User: The target is Mobile element protein from Methanosarcina siciliae, and the binder is a 71-residue minibinder.
Target sequence: MVDGDRKNDLGYIFTSIDCTGRHVALKRGTFAEKILKKYRELTAELIKEGIEFAHIVARDPEDSRRRSYYRIIINPVEGRTDFTNIKVVVEETKDEYDEIVTAHLVRHLKTEKSEGGILYDAGFAGKS
Starting binder: QSEAEKFAEEARRMSFKELKKAVEKRYRRYKKRKGSLSKEEKEFLKQLKLEKAQIKEYEEFAAGGDDDEDQ

The two are predicted to dock like this:
């Protein structure tokens, strides 16, 4: 970590505004130590697109500070063709940026939980 | 660059509604030519079928996943 008296020096891979208008950041340590350690095929660009252009955002039913962003991947990652969705988990903070806490590829949404509520759906949820 | 790769680039920033419309449009287009598709076009049609199923999964997920209620 470089000097912490400037926000741009906090060791972020990126900061962004997500599809719901919230400020979100990906810390360098989170990307290197949590995400890439398990899923070397993920890129910061895929993760950023996952939160900026999510198809669904769902609140975690077990931790209300957390929400999961789901996006369909049209051109599957080579060697992972049956993992056709990206999931990005973001945790609310009291700081300027909510934090991406993990991301990974998922095969299906059948095992994912929507009971915490849908926060964003690009116009197709809320008709029930 | 293949049609699948072109579609993937086009789709990177599509909303869900846009993506659903684009997938359905291309699926219908390729399905009409089923007997005359190249190997690459057959593979793209296969991919479009998968994406149609994924879109349905997202719609079911957004509707509550465990939806026993009739509308």
């Amino acid at each position: 970590m470089v000097d912490g008296d400037r926000k741009n020096d906090l060791g972020y891979i990126f900061t962004s505004i997500d599809c719901t208008g919230r400020h979100v950041a990906l810390k360098r340590g989170t990307f290197a130590e949590k995400i890439l350690k398990k899923y070397r095929e993920l890129t910061a660009e895929l993760i950023k697109e996952g939160i900026e252009f999510a198809h669904i955002v769902a609140r975690d039913p077990e931790d209300s500070r957390r929400r999961s962003y789901y996006r369909i991947i049209i051109n599957p990652v080579e060697g992972r063709t049956d993992f056709t969705n990206i999931k990005v988990v973001v945790e609310e903070t009291k700081d300027e940026y909510d934090e991406i806490v993990t991301a990974h590829l998922v095969r299906h949404l059948k095992t994912e939980k929507s009971e915490g509520g849908i926060l964003y759906d690009a116009g197709f949820a809320g008709k029930s | 660059q293949s049609e699948a790769e072109k579609f993937a680039e086009e789709a990177r920033r599509m909303s869900f509604k846009e993506l659903k419309k684009a997938v359905e449009k291309r699926y219908r287009r390729y399905k009409k030519r089923k007997g005359s598709l190249s190997k690459e076009e057959k593979e793209f049609l296969k991919q479009l079928k998968l994406e149609k199923a994924q879109i349905k999964e997202y719609e079911e997920f957004a509707a509550g996943g465990d939806d026993d209620e009739d509308q």
The complexes are models and the binding outcomes are computed from them; nothing here is measured. The first variant carries L50I and E51Y, neighbours on the binder's helix 3. What do they do?

Reply: In the starting design, binder Leu50 has no lasting contact with the target, while Glu51 lies against target Ile74. Together the substitutions are predicted to be neutral, so the starting design remains the current lead. Tyr51 still covers Ile74 and its side chain adds a hydrogen bond to that residue's backbone, while Ile50 only grazes Thr84. The hydrogen bond from binder Glu57 to target His108 disappears, which may offset the gain.

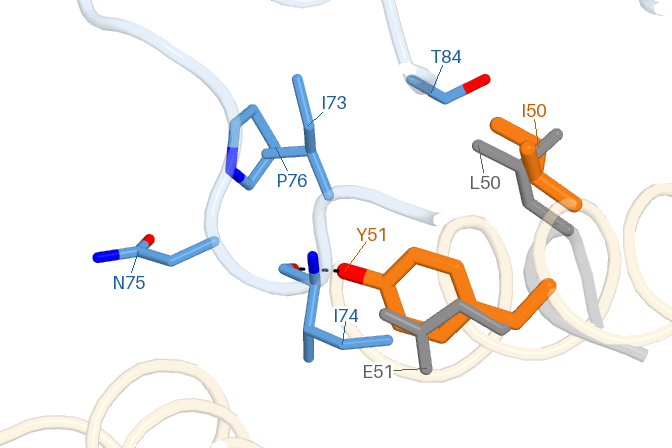
Close-up of L50I and E51Y near target Ile73, Ile74, Asn75, Pro76 and Thr84, with the old side chains in gray, the new ones orange and the target's residues blue. In every panel, a dashed line is a polar contact in that particular model; only those that persist from model to model count as bonds in the text.

User: Next, E51Y is paired with F7L instead, with Leu50 left alone. Position 7 is on helix 1.

Reply: Phe7 and Glu51 both rest on target Ile74 from different helices. Predicted affinity increases, and this variant becomes the current lead, carrying Leu7 and Tyr51 forward. Leu7 keeps the Ile74 contact. Tyr51 keeps it too, and its side chain hydrogen-bonds to the backbone of Asn75. Tyrosine may suit this spot because it offers both a ring for Ile74 and a polar hydroxyl, but the pair can't be split to say which substitution helps.

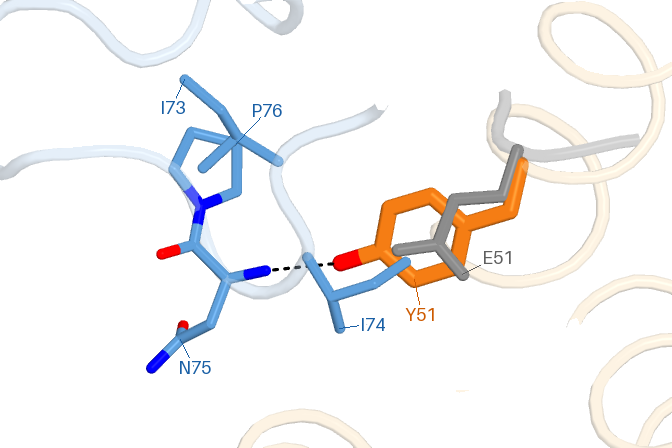
Close-up of E51Y beside target Ile73, Ile74, Asn75 and Pro76.

User: On that lead, L19H on helix 2 comes together with Y58F on helix 3.

Reply: Leu19 sits on target Ile72 and Ile74. Tyr58 is surrounded by His55, Ile56, Tyr70, Arg71, Ile72, Asn85 and Leu109, and its side chain hydrogen-bonds to Asn85 and to the backbone of Arg71 and Ile72. Predicted affinity decreases, and the lead stands. Phe58 keeps most of the surrounding contacts but, lacking the hydroxyl, loses all those hydrogen bonds. His19 has no lasting contact. Either loss could contribute.

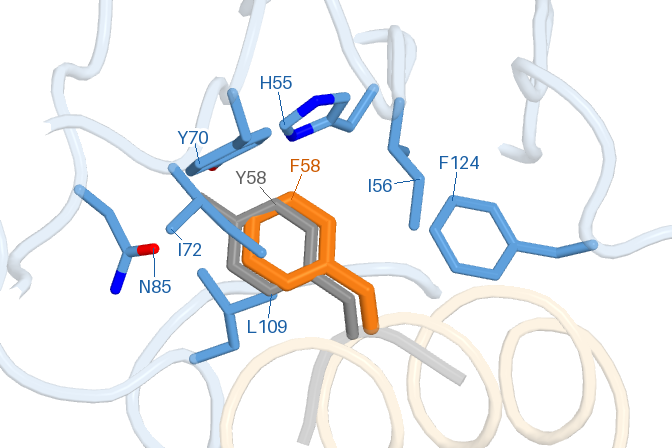
Close-up of Y58F among target His55, Ile56, Tyr70, Ile72, Asn85, Leu109 and Phe124.

User: What about L7Q with F16M? That changes helix 1 and helix 2 at once.

Reply: Leu7 covers target Ile74, and Phe16 lies between His55 and Phe124. The pair is predicted to be strongly deleterious, so neither substitution is kept. The model no longer places the binder reliably, so new contacts can't be read. One plausible factor is that glutamine puts a polar group where leucine met a greasy isoleucine, though F16M may matter as much.

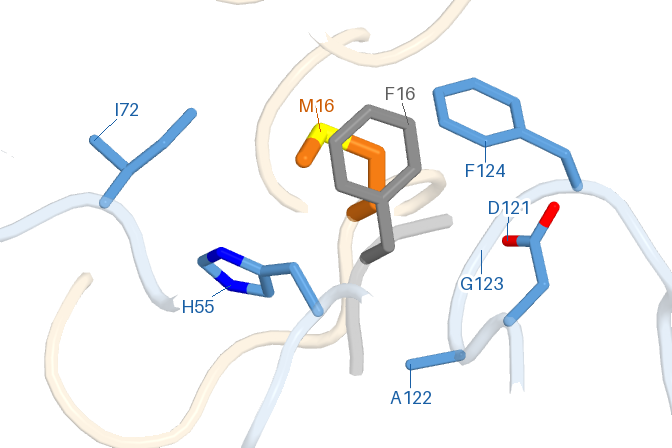
Close-up of F16M near target His55, Ile72, Asp121, Ala122, Gly123 and Phe124.

User: Now Y51K and I55T, both on helix 3.

Reply: Tyr51 touches target Ile74 and hydrogen-bonds to the backbone of Asn75; Ile55 only brushes Ile72. Predicted affinity decreases, and Tyr51 and Ile55 stay. Lys51 gives up both of its predecessor's contacts and reaches Phe83 instead, while Thr55 still just brushes Ile72. Binder Arg12 also loses its salt bridge with target Glu45. A likely reason is that lysine, charged and without a ring, is a poorer partner for Ile74.

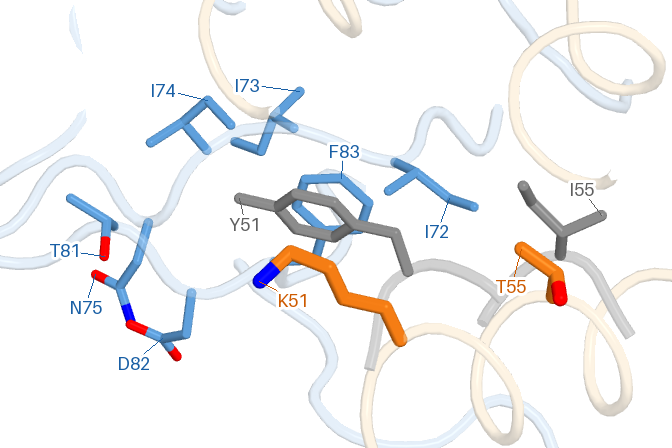
Close-up of Y51K and I55T near target Ile72, Ile73, Ile74, Asn75, Thr81, Asp82 and Phe83.

User: Further along helix 3, the next variant has E57Y and Y58Q.

Reply: Glu57 lies along target His108 and Leu109, and its side chain hydrogen-bonds to the backbone of Leu109 and Lys110. Tyr58 is the buried, hydrogen-bonded residue described earlier. The pair is predicted to be strongly deleterious, and the current lead is unchanged. The binder shifts on the target. Tyr57 keeps only Leu109, while Gln58 touches His55 and Ile56 and hydrogen-bonds to the backbone of His55. Glutamine has no ring to fill the space tyrosine occupied, a likely part of the loss.

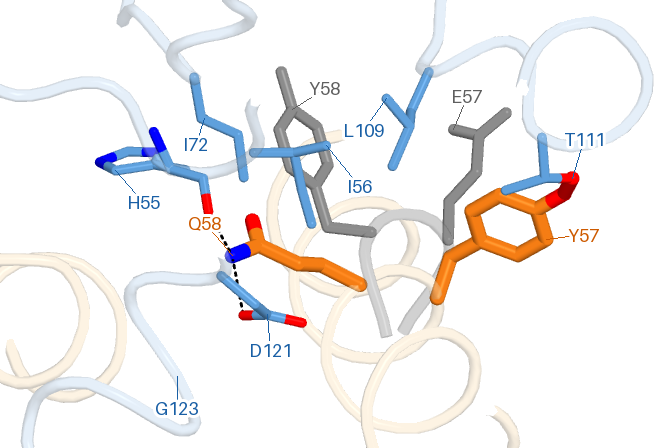
Close-up of E57Y and Y58Q near target His55, Ile56, Ile72, Leu109, Thr111, Asp121 and Gly123.

User: Then I55L with G64Y, again on helix 3.

Reply: Both old residues sit at the edge of the interface: Ile55 skims target Ile72, and Gly64 skims Ser114. Even so, predicted affinity decreases, and both are retained. Leu55 actually makes fuller contact with Ile72, and Tyr64 still only skims Ser114. The changes elsewhere are less favorable: the backbones of binder Ala11 and Arg12 lose their hydrogen bonds to Arg71, and Phe16 leaves His55. Those losses may explain the result, but the contacts don't show which substitution causes them.

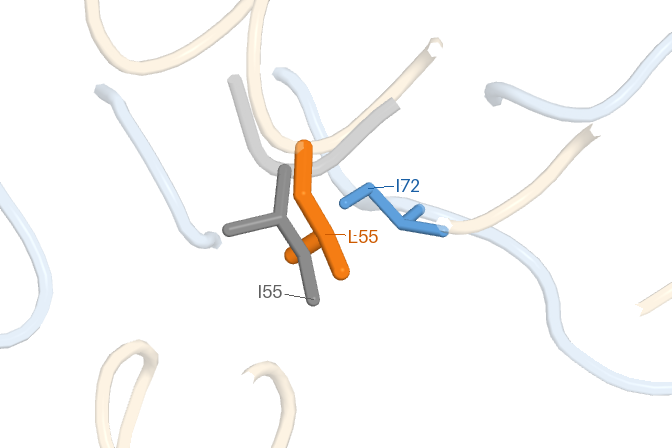
Close-up of I55L beside target Ile72.

User: M14P comes next, in the loop between helices 1 and 2, along with F61V on helix 3.

Reply: Met14 lightly touches target His55 and Arg71. Phe61 is far more engaged, lying among Ile56, Ala58, Tyr70, Leu109, Glu112, Lys113 and Ser114. The variant is predicted to be strongly deleterious, so the lead keeps Met14 and Phe61. Its modelled position is too uncertain to give new contacts. Valine is much smaller than phenylalanine and proline restricts the backbone, so either could be responsible.

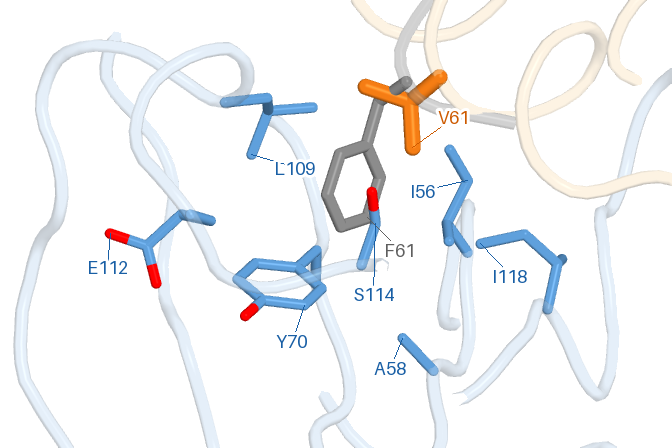
Close-up of F61V among target Ile56, Ala58, Tyr70, Leu109, Glu112, Ser114 and Ile118.

User: The following variant stays near that loop, with A11S at the end of helix 1 and S15P just before helix 2.

Reply: Ala11 touches target Ile74, and its backbone hydrogen-bonds to Arg71. Ser15 has no lasting contact. Predicted affinity increases by a large margin, so Ser11 and Pro15 join Leu7 and Tyr51 in the current lead. Ser11 keeps both of the old contacts, and Pro15 just reaches His55. Elsewhere, binder Glu5 and Ala8 now meet target Pro76, and Lys17 meets Phe124, although Gln54 loses some contacts. Proline's rigidity may steady the turn between the helices, but the two substitutions aren't separated.

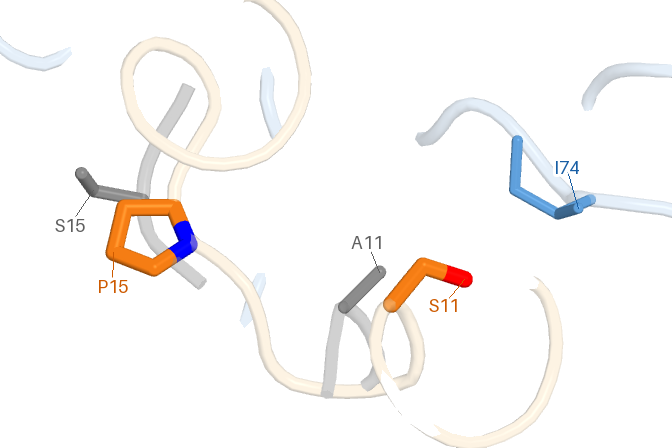
Close-up of A11S and S15P near target Ile74.

User: With that lead, what happens with Q54W and Y58D on helix 3?

Reply: Gln54 touches and hydrogen-bonds to target Thr84, and its side chain also bonds to the backbone of Arg107. Tyr58 remains in its crowded pocket. Predicted affinity decreases sharply, and neither substitution is adopted. Trp54 covers Phe83 and Thr84 but has no hydrogen bonds. Asp58 keeps the one to Asn85 yet loses those to the backbone of Arg71 and Ile72, along with contacts to His55 and Tyr70. A small, charged side chain probably fills this partly greasy pocket poorly.

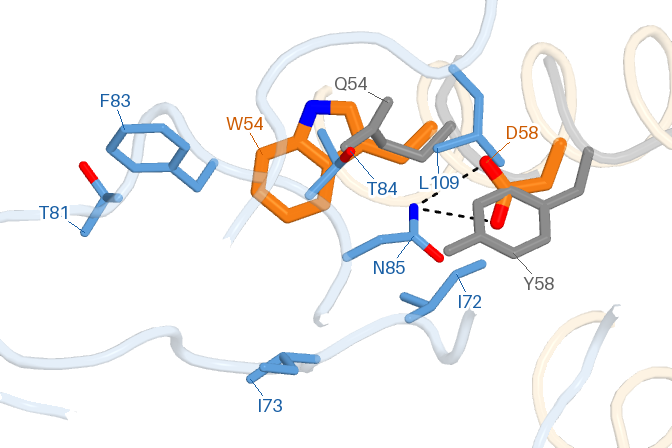
Close-up of Q54W and Y58D near target Ile72, Ile73, Thr81, Phe83, Thr84, Asn85 and Leu109.

User: A4D near the start of helix 1 and E40Y on helix 3?

Reply: Ala4 rests on target Pro76; Glu40 has no lasting contact. The pair is predicted to be strongly deleterious, and the lead stands. The whole binder moves. Asp4 merely skims Thr81, and Tyr40 skims Gly79 and Thr81. Meanwhile Ser11 leaves Ile74, Leu19 leaves Ile72, and binder Lys20 comes near target Lys127, a like charge. Swapping a small nonpolar residue for a charged one beside Pro76 may contribute, but E40Y can't be ruled out.

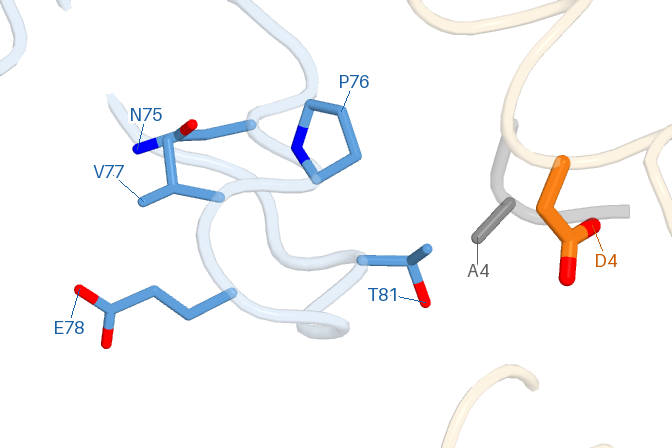
Close-up of A4D near target Asn75, Pro76, Val77, Glu78 and Thr81.

User: L50I returns, this time with R13K in the loop after helix 1.

Reply: Arg13 lies on target Phe53, and in this lead Leu50 touches Thr84. The variant is predicted to be neutral, so the lead is kept as it is. Lys13 still covers Phe53, and Ile50 touches Thr81 instead of Thr84. Both swaps preserve the general character of the side chain, positive in one case and greasy in the other, which fits the small effect.

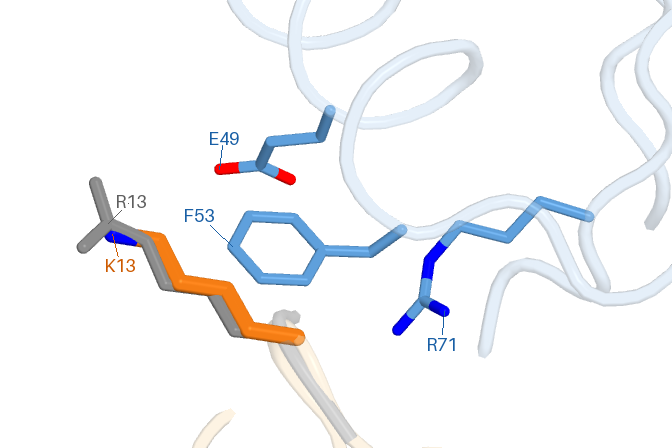
Close-up of R13K near target Glu49, Phe53 and Arg71.

User: And R13Y with L19V?

Reply: Arg13 again starts on target Phe53, and Leu19 on Ile72 and Ile74. This time predicted affinity decreases sharply, and both old residues stay. Tyr13 keeps Phe53, but Val19 has no lasting contact. Binder Glu5 and Ala8 also lose Pro76, and the backbone of Ser11 loses its hydrogen bond to Arg71. Valine is shorter than leucine and may not reach the isoleucines, though R13Y could share the blame.

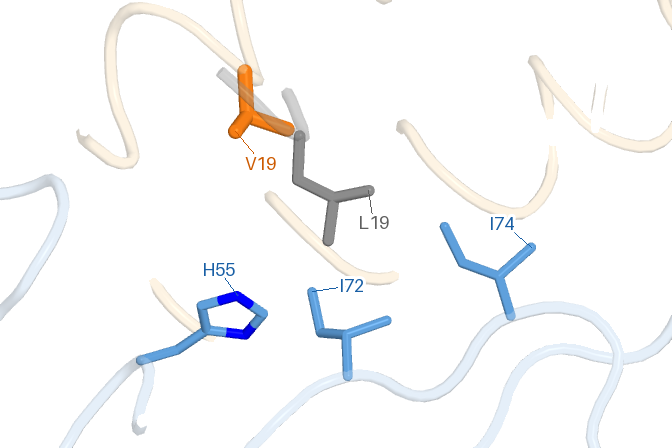
Close-up of L19V near target His55, Ile72 and Ile74.

User: Two aromatic residues change next: F16K on helix 2 and F61M on helix 3.

Reply: Phe16 touches target His55 and Phe124. Phe61 spans Ile56, Ala58, Tyr70, Leu109, Glu112, Lys113, Ser114 and Ile118. The variant is predicted to be strongly deleterious, so both phenylalanines remain. Lys16 does form a salt bridge with Asp121 and touches Ala122 and Gly123, but Met61 holds only part of the old surface, and the binder shifts so that Leu7 leaves Ile74. The new salt bridge evidently doesn't make up for what is lost, perhaps the two aromatic rings above all.

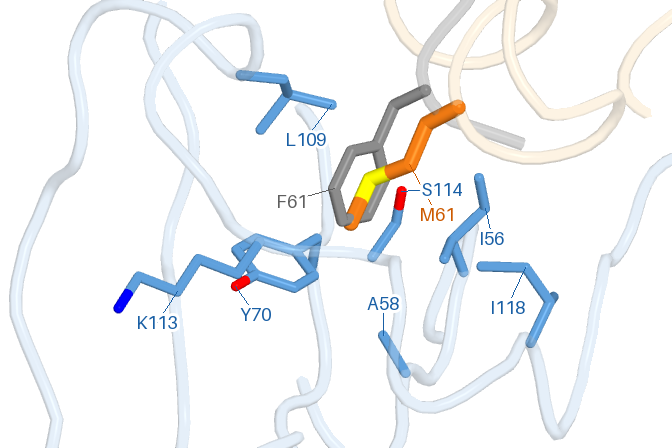
Close-up of F61M among target Ile56, Ala58, Tyr70, Leu109, Lys113, Ser114 and Ile118.

User: What if position 16 stays aromatic, with F16Y, and S11Y is added on helix 1?

Reply: Ser11 touches target Ile74 while its backbone hydrogen-bonds to Arg71; Phe16 is on His55 and Phe124. Predicted affinity decreases sharply, and the lead is unchanged. Tyr16 keeps Phe124 and gains Ala122 and Gly123 but leaves His55. Tyr11 has no lasting contact, and the binder shifts, taking Glu5 and Ala8 off Pro76. Tyrosine is much bulkier than serine, so crowding at position 11 is a reasonable suspicion, not a proven cause.

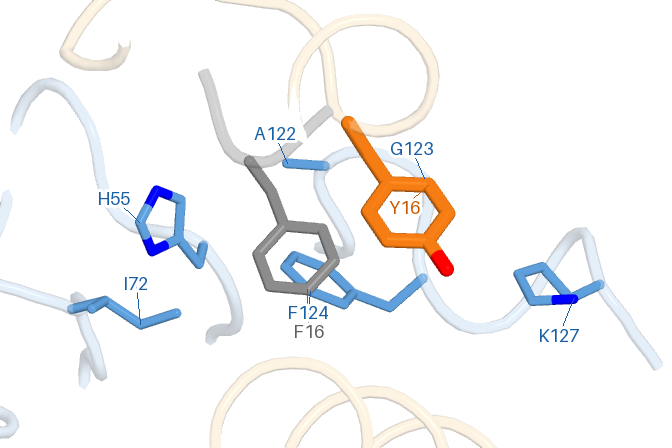
Close-up of F16Y near target His55, Ile72, Ala122, Gly123, Phe124 and Lys127.

User: Next, S2T near the binder's start and Q54T on helix 3.

Reply: Ser2 grazes target Pro76, and Gln54 has its hydrogen bonds to Thr84 and the backbone of Arg107. The pair is predicted to be neutral, and the lead keeps Ser2 and Gln54. Thr2 loses its slight touch. Thr54 keeps the bond to Thr84, gives up the one to Arg107 and gains contact with Ile72. That exchange may roughly balance out.

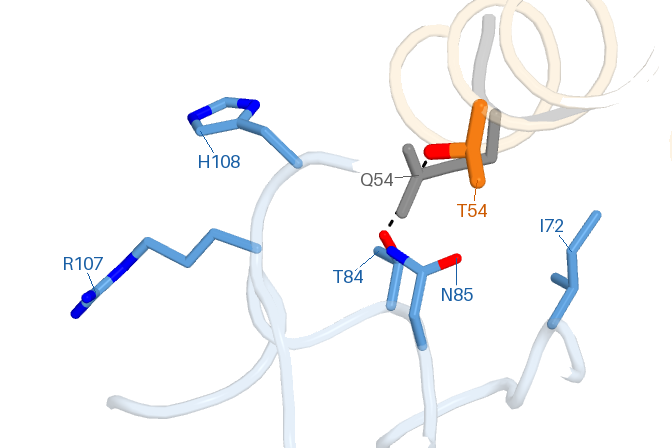
Close-up of Q54T near target Ile72, Thr84, Asn85, Arg107 and His108.

User: Then A4Y on helix 1 with M14W in the loop, two much larger side chains.

Reply: Ala4 rests on target Pro76. Met14 matters mainly through its backbone, which hydrogen-bonds to His55 and Arg71. Despite the added bulk, the variant is predicted to be neutral, and the lead is retained. Tyr4 covers Ile74 as well as Pro76, and Trp14 keeps both backbone hydrogen bonds. Glu5 loses Pro76, however, and Ser11 loses Ile74, so gains and losses may cancel.

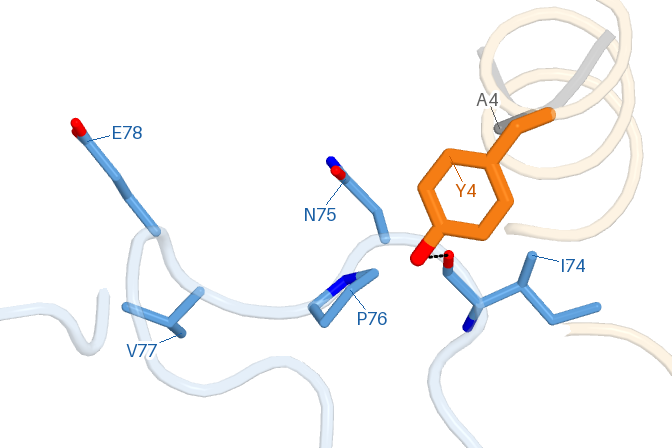
Close-up of A4Y near target Ile74, Asn75, Pro76, Val77 and Glu78.

User: On helix 3, F44Y and Q47S?

Reply: Phe44 just reaches target Glu78, while the side chain of Gln47 hydrogen-bonds to the backbone of Asn75. Predicted affinity decreases, so Phe44 and Gln47 stay. Tyr44 has no lasting contact, and Ser47 only skims Thr81, without the hydrogen bond. Serine is shorter and probably can't reach as glutamine does, although F44Y comes with it.

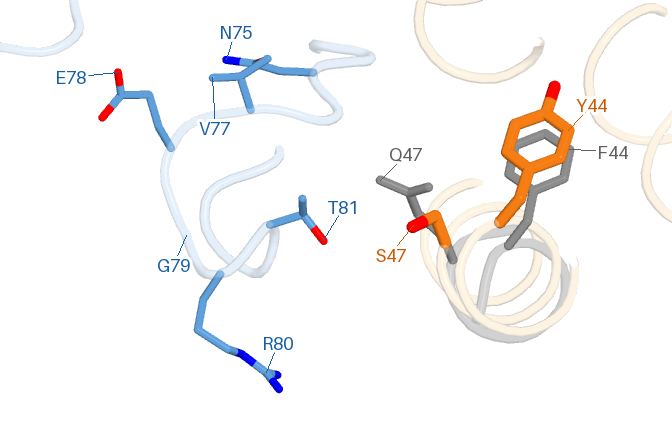
Close-up of F44Y and Q47S near target Asn75, Val77, Glu78, Gly79, Arg80 and Thr81.

User: Finally, Q54I and A62D, both on helix 3.

Reply: Gln54 has its hydrogen bonds to target Thr84 and the backbone of Arg107, and Ala62 touches Phe124. Predicted affinity increases, and both substitutions enter the lead. Ile54 gives up the hydrogen bonds but covers Ile72 and Thr84, a greasy match for Ile72 that may help. Asp62 still touches Phe124 yet sits near Asp121, a like charge that would not be expected to help. The contacts don't explain its part, and the pair isn't separated.

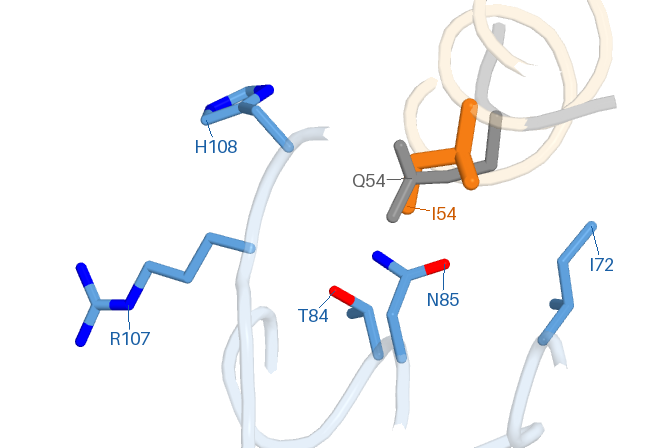
Close-up of Q54I near target Ile72, Thr84, Asn85, Arg107 and His108.

User: Which design is best overall, and how does it compare with the start?

Reply: It is this last lead, which carries F7L, A11S, S15P, E51Y, Q54I and A62D. Its predicted affinity is far higher than the starting design's.
Final binder: QSEAEKLAEESRRMPFKELKKAVEKRYRRYKKRKGSLSKEEKEFLKQLKLYKAIIKEYEEFDAGGDDDEDQ

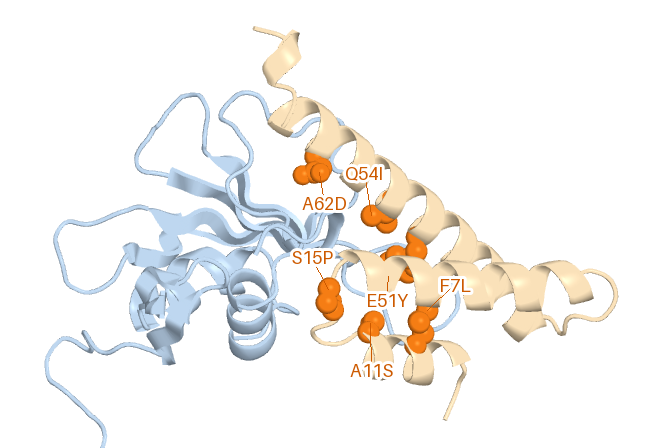
The whole final complex, with the target in pale blue, the binder in pale orange and the side chains that differ from the start as orange spheres.

User: So what does this target want from a binder?

Reply: The predictions favor a greasy, largely aromatic core with hydrogen bonds around it. Tyr58 is central: Phe, Gln and Asp all accompany losses there, which favors a large ring that also carries a hydroxyl. Phe61 and Phe16 look best left as phenylalanine. Val and Met at 61, and Met, Lys and Tyr at 16, all appear in losing variants, though always with a second substitution.

Around target Ile72 and Ile74, the predictions favor leucine at 7 and 19, tyrosine at 51 and isoleucine at 54. Position 54 also tolerates threonine. Polar Gln7, His19 and Lys51 all occur in losing pairs, as does the shorter Val19.

Along the loop at target Asn75 to Arg80, Gln47 is worth keeping for its reach to the backbone. Nearby, position 4 accepts alanine or tyrosine, while aspartate there coincides with a large loss. Position 11 favors a small residue whose backbone can bond to Arg71. Proline looks good at 15 but doubtful at 14, where the backbone bonds to His55 and Arg71. Position 13 tolerates lysine in place of arginine, and position 50 takes leucine or isoleucine equally well.

Charge is useful at the rim, where Arg12 pairs with target Glu45 and Glu49, and Glu57 hydrogen-bonds to His108 and the backbone of Leu109. Arg12 itself is never varied, so its importance is inferred from contacts alone. What to avoid, on these predictions, is shrinking or charging the core, or adding bulk at position 11. Because every variant changes two residues, each of these lessons would be firmer with the substitutions tested singly.